# Fitting a helical minibinder to a Mop domain

A surface that mixes hydrocarbon with charge poses a chemical problem: a binder must cover the nonpolar groups without stranding charged ones away from water. The target here, a Mop domain-containing protein, offers such a surface, with prolines, isoleucine and leucine lying among glutamates and a lysine on its strands and loops.

Target sequence: MKVSARNVFEGIVGSVHSGTVNAEVGIELPSGDKLVAVITLESVKSLQLTPGKPVLALIKAPWVMLMTDASGIRLSARNCLAGKVTSVNAGAVNAEVVVTLPGGTELTAIVTNDAVAELGLAPGVAASAVIKASNIILGVPA

Starting minibinder, 63 residues: GESPAERARKERRFRFGLRMLRRLLAEIAERAGGSASDEEIARLALRSPDVRFALRILRDALQ

All structures and effects described here are computed, and none rests on a binding measurement. The binder meets the target with helices 1 and 3. Each candidate carries one or more mutations in the binder and is compared with the parent sequence, the best design up to that point.

## The aromatic contact of helix 3 and the flank of helix 1

When Phe53 to Tyr is introduced, the predicted complex is weaker. Phe53, on helix 3, rests against target Glu10, Pro54, Leu56 and Pro141. Tyrosine adds a hydroxyl that needs room and a hydrogen-bond partner, which this arrangement may not offer. The candidate has no reliable modelled position, so the cause is uncertain.

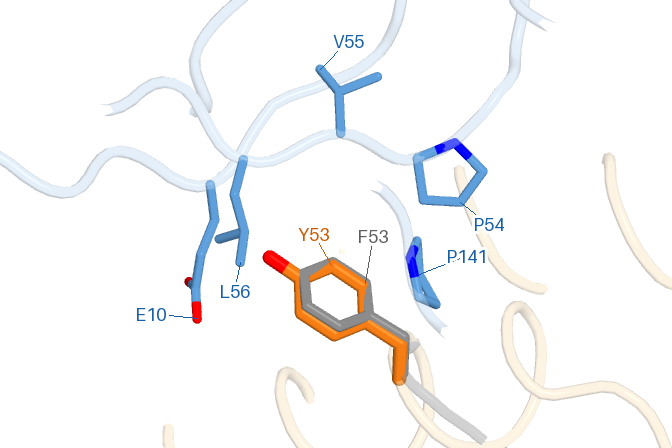
Phe53 to Tyr near target Glu10, Pro54, Leu56 and Pro141, with the old side chain gray, the new one orange and target residues blue. In every panel, a dashed line is a polar contact in that particular model; a bond that most other predictions lack is treated as absent in the text.

Introducing Glu27 to Gln leaves the predicted affinity about the same. The glutamate, on helix 1, has no lasting contact with the target, and the glutamine only grazes target Pro51. A charge this peripheral seems to matter little.

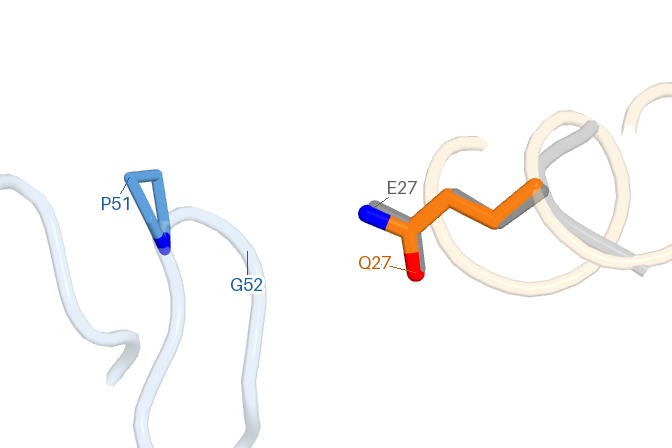
Glu27 to Gln near target Pro51 and Gly52.

With Arg23 to Leu, the computed affinity stays roughly where it was. Both side chains merely brush target Gly52 from helix 1. A nonpolar residue pays off by burying surface, and here leucine apparently buries little. The parent sequence is kept.

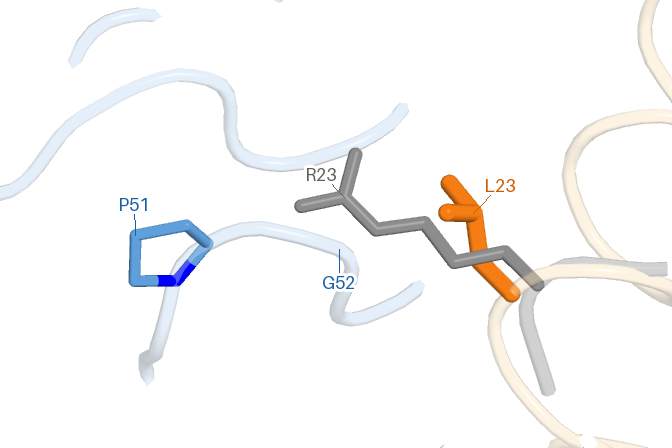
Arg23 to Leu near target Pro51 and Gly52.

## The rim and the outer surface

The mutant combining Arg12 to Tyr, Arg23 to Glu and Arg52 to His is expected to bind far less avidly than the parent sequence. Arg12, on helix 1, hydrogen-bonds to the backbone of target Gly103, while Arg23 and Arg52 skim target Gly52 and Ala142, respectively. The candidate cannot be placed with confidence. Losing the hydrogen bond or so much positive charge could be responsible, but the effects cannot be separated.

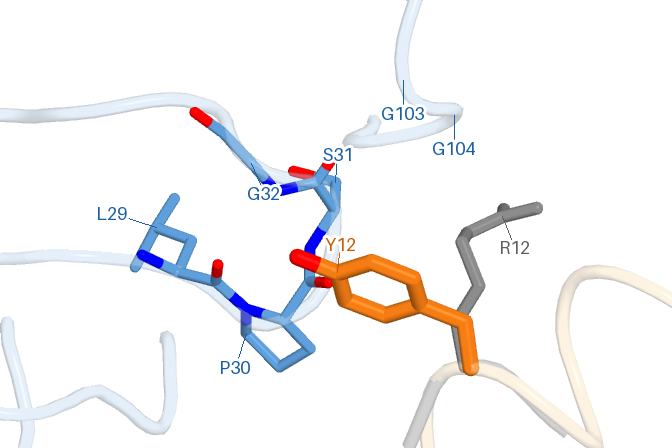
Arg12 to Tyr, laid onto the parent's pose, near target Pro30, Ser31 and Gly103.

After Pro4 to Ala and Arg31 to Glu in helix 1, with Asp38 to Ser in helix 2, predicted binding is essentially unchanged. None of these positions keeps in contact with the target before or after, which probably explains why even a charge reversal is tolerated.

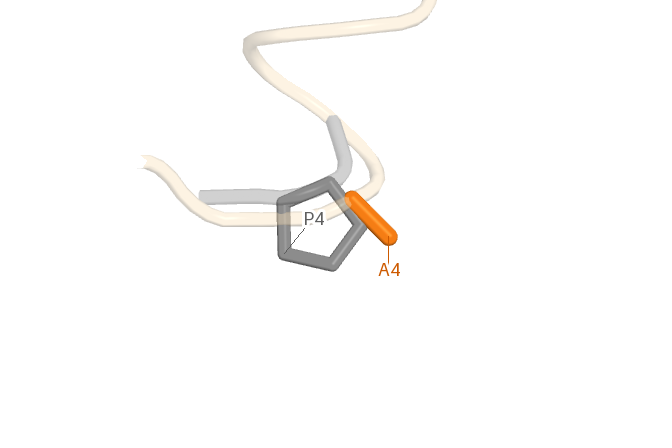
Pro4 to Ala, with no target residue close enough to be drawn.

## Around target Glu10 and Pro30

When Arg13 to Glu, Pro49 to Val and Phe53 to Asn are introduced, the modelled complex is much weaker. In the parent sequence, Arg13 forms a salt bridge with target Glu10, and Pro49 lies against target Pro141 and Ala142. The candidate puts an acid in place of Glu10's partner and a small polar amide in place of the ring at 53. Either could contribute, though no dependable binding geometry emerges.

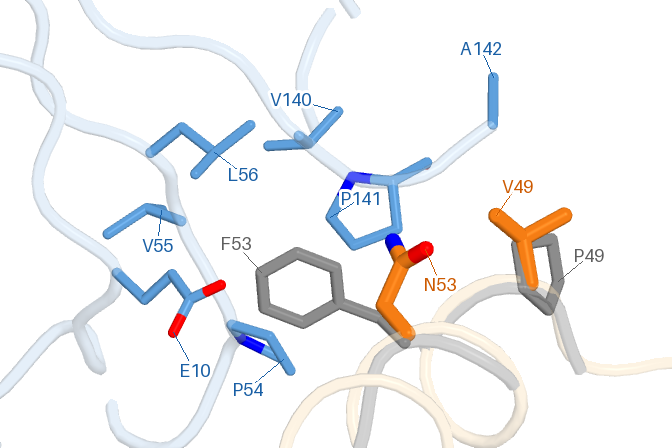
Phe53 to Asn and Pro49 to Val, laid onto the parent's pose, near target Glu10, Pro54, Leu56, Pro141 and Ala142.

Introducing Arg12 to Glu alone lowers the predicted affinity and leaves the binder's position uncertain. Arginine can donate a hydrogen bond to the backbone of target Gly103, whereas a glutamate carboxylate cannot. That loss, or the reversed charge, is a plausible cause.

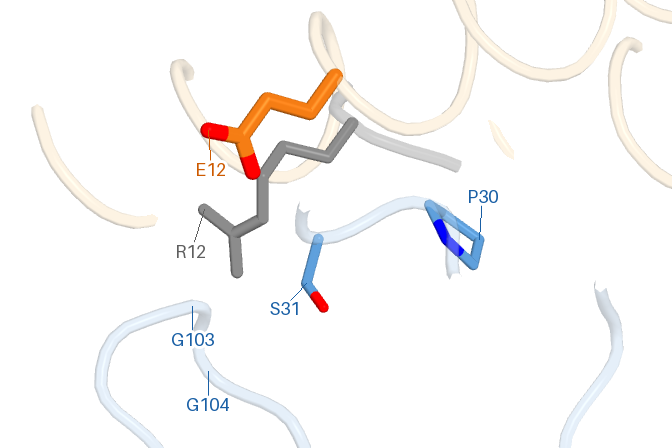
Arg12 to Glu near target Pro30, Ser31 and Gly103.

With Arg13 to Tyr, Arg23 to Leu and Ile57 to Phe, the predicted affinity rises. Tyr13 gives up the salt bridge to target Glu10 and lies against target Pro30. Phe57, on helix 3, keeps the isoleucine's contact with Glu10 and also reaches Pro30, while Leu23 now settles against target Gly52.

Aromatic faces pair well with proline rings, so covering Pro30 is a reasonable explanation, although no mutation can take sole credit. This candidate becomes the parent sequence, and in it binder Arg56 forms a salt bridge with Glu10.

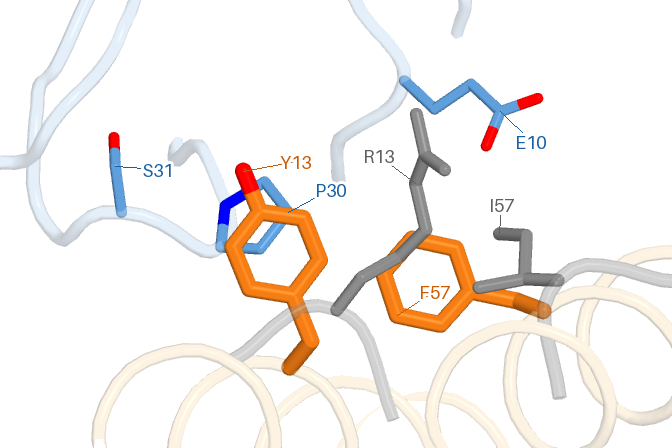
Arg13 to Tyr and Ile57 to Phe near target Glu10, Pro30 and Ser31.

The mutant with Tyr13 to Lys, Arg19 to Lys and Phe57 to Tyr is predicted to bind less avidly than this parent. Lys19 preserves the salt bridge that Arg19 makes with target Glu28, but Lys13 has no steady partner and Tyr57 only grazes target Pro30.

Other contacts shift too. Binder Leu23, Leu24 and Glu27 gain contacts along target Thr50 to Gly52, while Arg12 loses its hydrogen bond, Leu24 leaves target Pro54 and Pro49 leaves target Pro141. The new contacts apparently fail to offset these losses and the uncovering of Pro30.

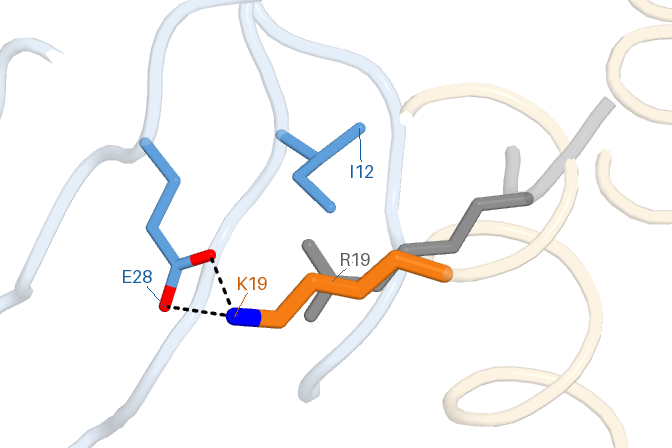
Arg19 to Lys near target Ile12 and Glu28.

Predicted binding after Tyr13 to His, Phe53 to Val and Arg56 to Tyr is greatly reduced, and the candidate finds no convincing placement. Histidine offers target Pro30 a smaller, more polar ring, valine lacks the reach of Phe53, and tyrosine cannot form a salt bridge with target Glu10. Any of these may contribute.

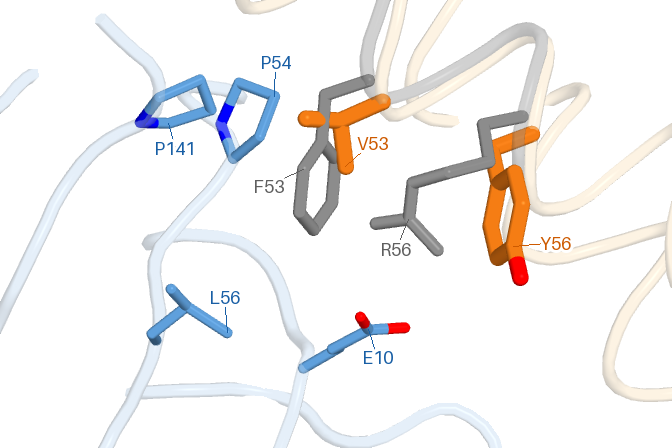
Phe53 to Val and Arg56 to Tyr, laid onto the parent's pose, near target Glu10, Pro54, Leu56 and Pro141.

## The strands around target Ile12 and Pro54

When Phe16 to Val, Leu24 to Met and Arg56 to Glu are introduced, the predicted complex is far weaker, with no trustworthy geometry. Phe16, on helix 1, spans target Gly11, Ile12, Glu28, Leu29 and Pro30, a patch valine is too small to cover. Glu56 would probably repel target Glu10, and methionine alters the contact with target Pro54. Their individual shares are unknown.

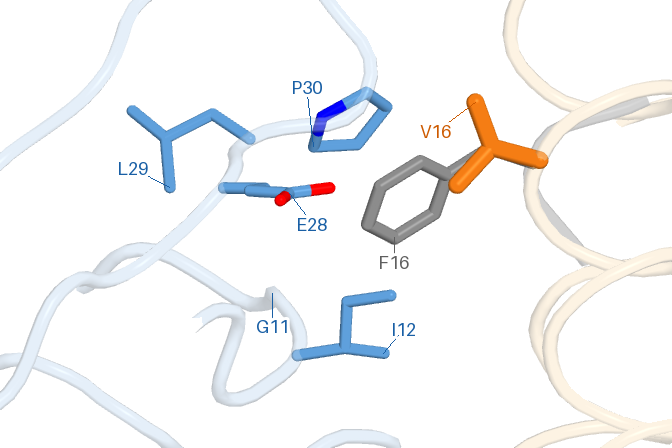
Phe16 to Val, laid onto the parent's pose, near target Gly11, Ile12, Glu28, Leu29 and Pro30.

Introducing Leu24 to Val raises the predicted affinity. Valine retains the contact with target Pro54, and neighbouring binder Leu23 gains one with target Ile12. The shorter side chain may let helix 1 sit more snugly, an example of how a mutation can act through its neighbour. This candidate becomes the parent sequence.

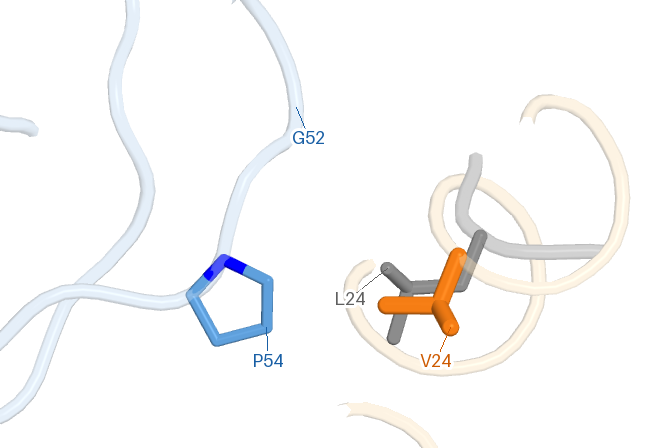
Leu24 to Val near target Gly52 and Pro54.

With Phe53 to Tyr in this background, the computed affinity holds about level. Tyr53 hydrogen-bonds to target Glu10 and still lies against Glu10, Pro54 and Pro141, but loses target Leu56. Gain and loss may cancel, and Phe53 stays. The same mutation weakened predicted binding in the starting design, so its effect depends on the surrounding residues.

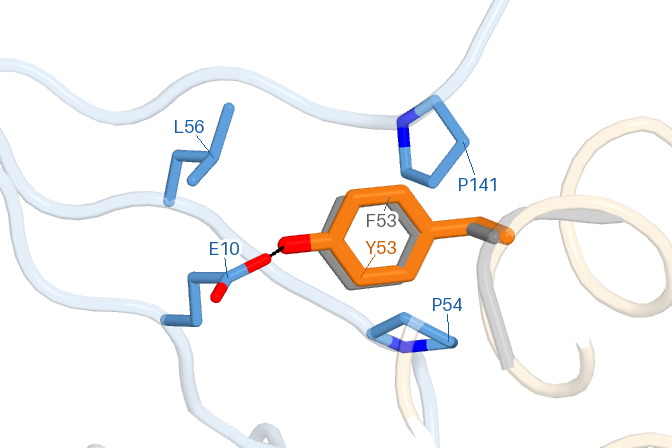
Phe53 to Tyr near target Glu10, Pro54, Leu56 and Pro141.

## Rings and charges across both helices

The Tyr13 to Phe mutant is expected to bind about as well as the parent sequence. Either ring lies against target Pro30, which suggests that the aromatic face makes the contact and the hydroxyl is dispensable. Tyr13 is retained.

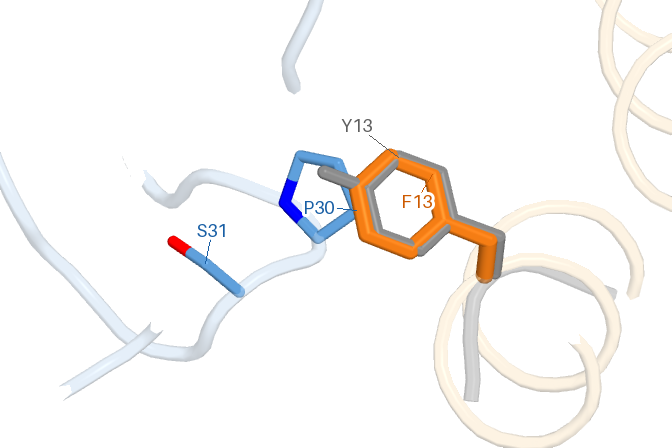
Tyr13 to Phe near target Pro30 and Ser31.

Modelled binding after Tyr13 to Arg, Arg31 to Glu and Arg56 to Gly is reduced. Arg13 restores its original salt bridge with target Glu10 but gives up target Pro30. Gly56 loses the arginine's bridge to Glu10, and glycine also tends to destabilize helices. Position 31 remains out of contact, so the changes at 13 and 56 are the likelier causes.

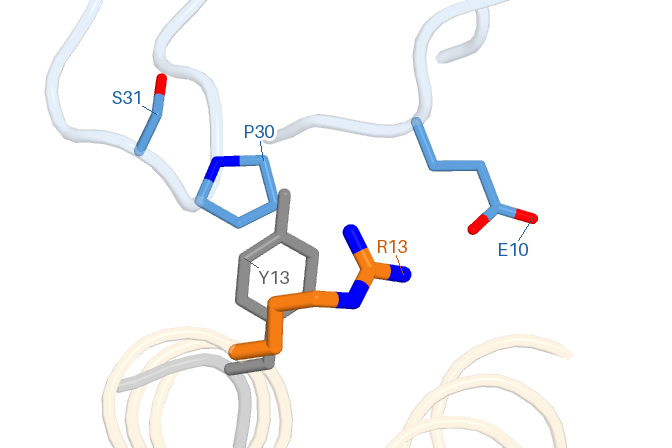
Tyr13 to Arg near target Glu10, Pro30 and Ser31.

When Asp50 to Met is introduced, the predicted complex is much weaker and the binder has no well-defined position. Asp50, on helix 3, sits against target Lys53 and Pro54 and forms a salt bridge with the lysine. Methionine is longer and uncharged, so this lone mutation suggests that the site needs a compact acidic partner.

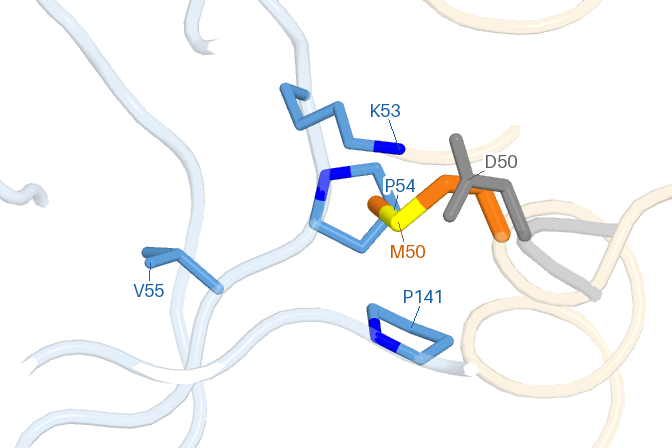
Asp50 to Met, laid onto the parent's pose, near target Lys53, Pro54 and Pro141.

Introducing Tyr13 to Asn, Met20 to Val and Arg56 to Asn sharply lowers the predicted affinity. Asn13 scarcely reaches target Pro30, and Asn56 makes no bridge to target Glu10. Met20, on helix 1, spans target Ile12 and Pro54, whereas valine reaches only Ile12. Binder Phe16 also loses target Glu28, and Leu23 loses Ile12. Shortening several side chains at once appears to loosen the whole interface.

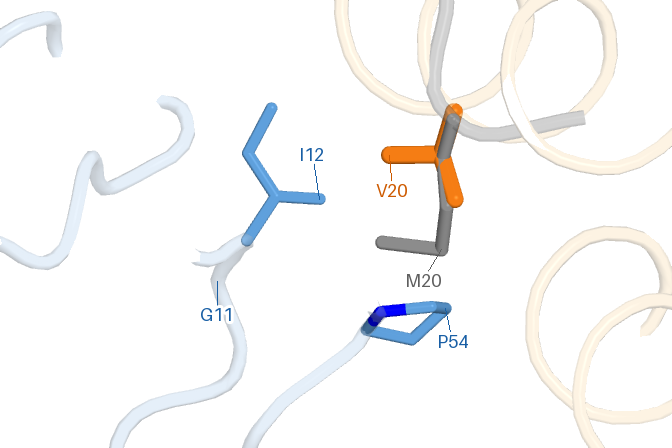
Met20 to Val near target Gly11, Ile12 and Pro54.

With Pro49 to Tyr, the predicted affinity is little changed. Both residues lie against target Pro141 and Ala142, and this edge of the site seems to accept the larger ring without rewarding it. Pro49 stays.

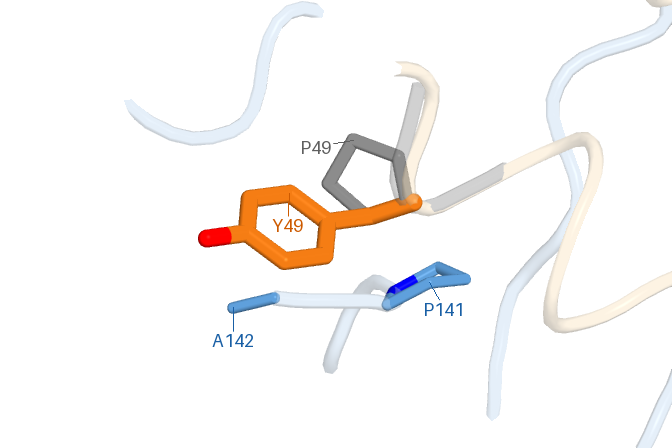
Pro49 to Tyr near target Pro141 and Ala142.

## The assembled interface

The best design carries Arg13 to Tyr, Arg23 to Leu, Leu24 to Val and Ile57 to Phe. It is predicted to bind far better than the starting design, with a confidently modelled interface.

Final sequence: GESPAERARKERYFRFGLRMLRLVLAEIAERAGGSASDEEIARLALRSPDVRFALRFLRDALQ

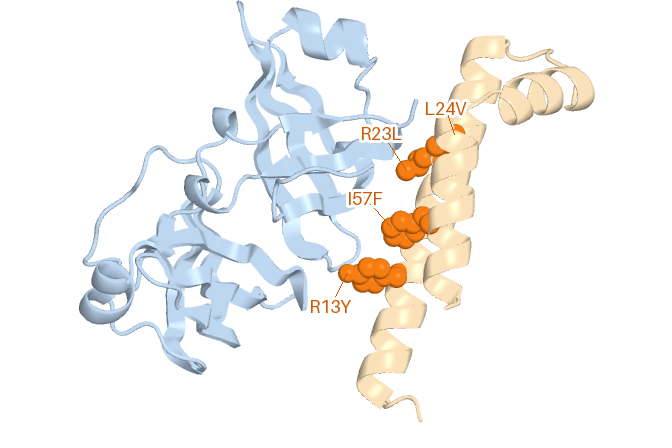
The final complex, with the target pale blue, the binder pale orange and the side chains that differ from the start as orange spheres.

The predictions favor broad nonpolar cover. On the binder, that means aromatic rings at 13 (Tyr or Phe) and 57 (Phe) against target Pro30, Phe16 across the patch around target Ile12, and Phe53 beside target Pro54 and Leu56. Met20 spans target Ile12 and Pro54, with Leu23 and the compact Val24 alongside. The evidence for Phe16, Met20 and Phe57 comes from contacts and combined mutations, so their individual importance is less certain.

The predictions also favor partners for the target's charges: binder Asp50 for Lys53, Arg56 for Glu10 and Arg19 for Glu28. Binder Arg12, which ends up against target Ser31, is worth keeping. Position 49 accepts proline or tyrosine, and positions 4, 27, 31 and 38 tolerate the changes tried.

The computed results argue against an acid at 12 and against trading Asp50 for a nonpolar residue such as methionine. More tentatively, they discourage removing the positive charge at 56 or replacing the aromatic rings and Met20 with smaller side chains.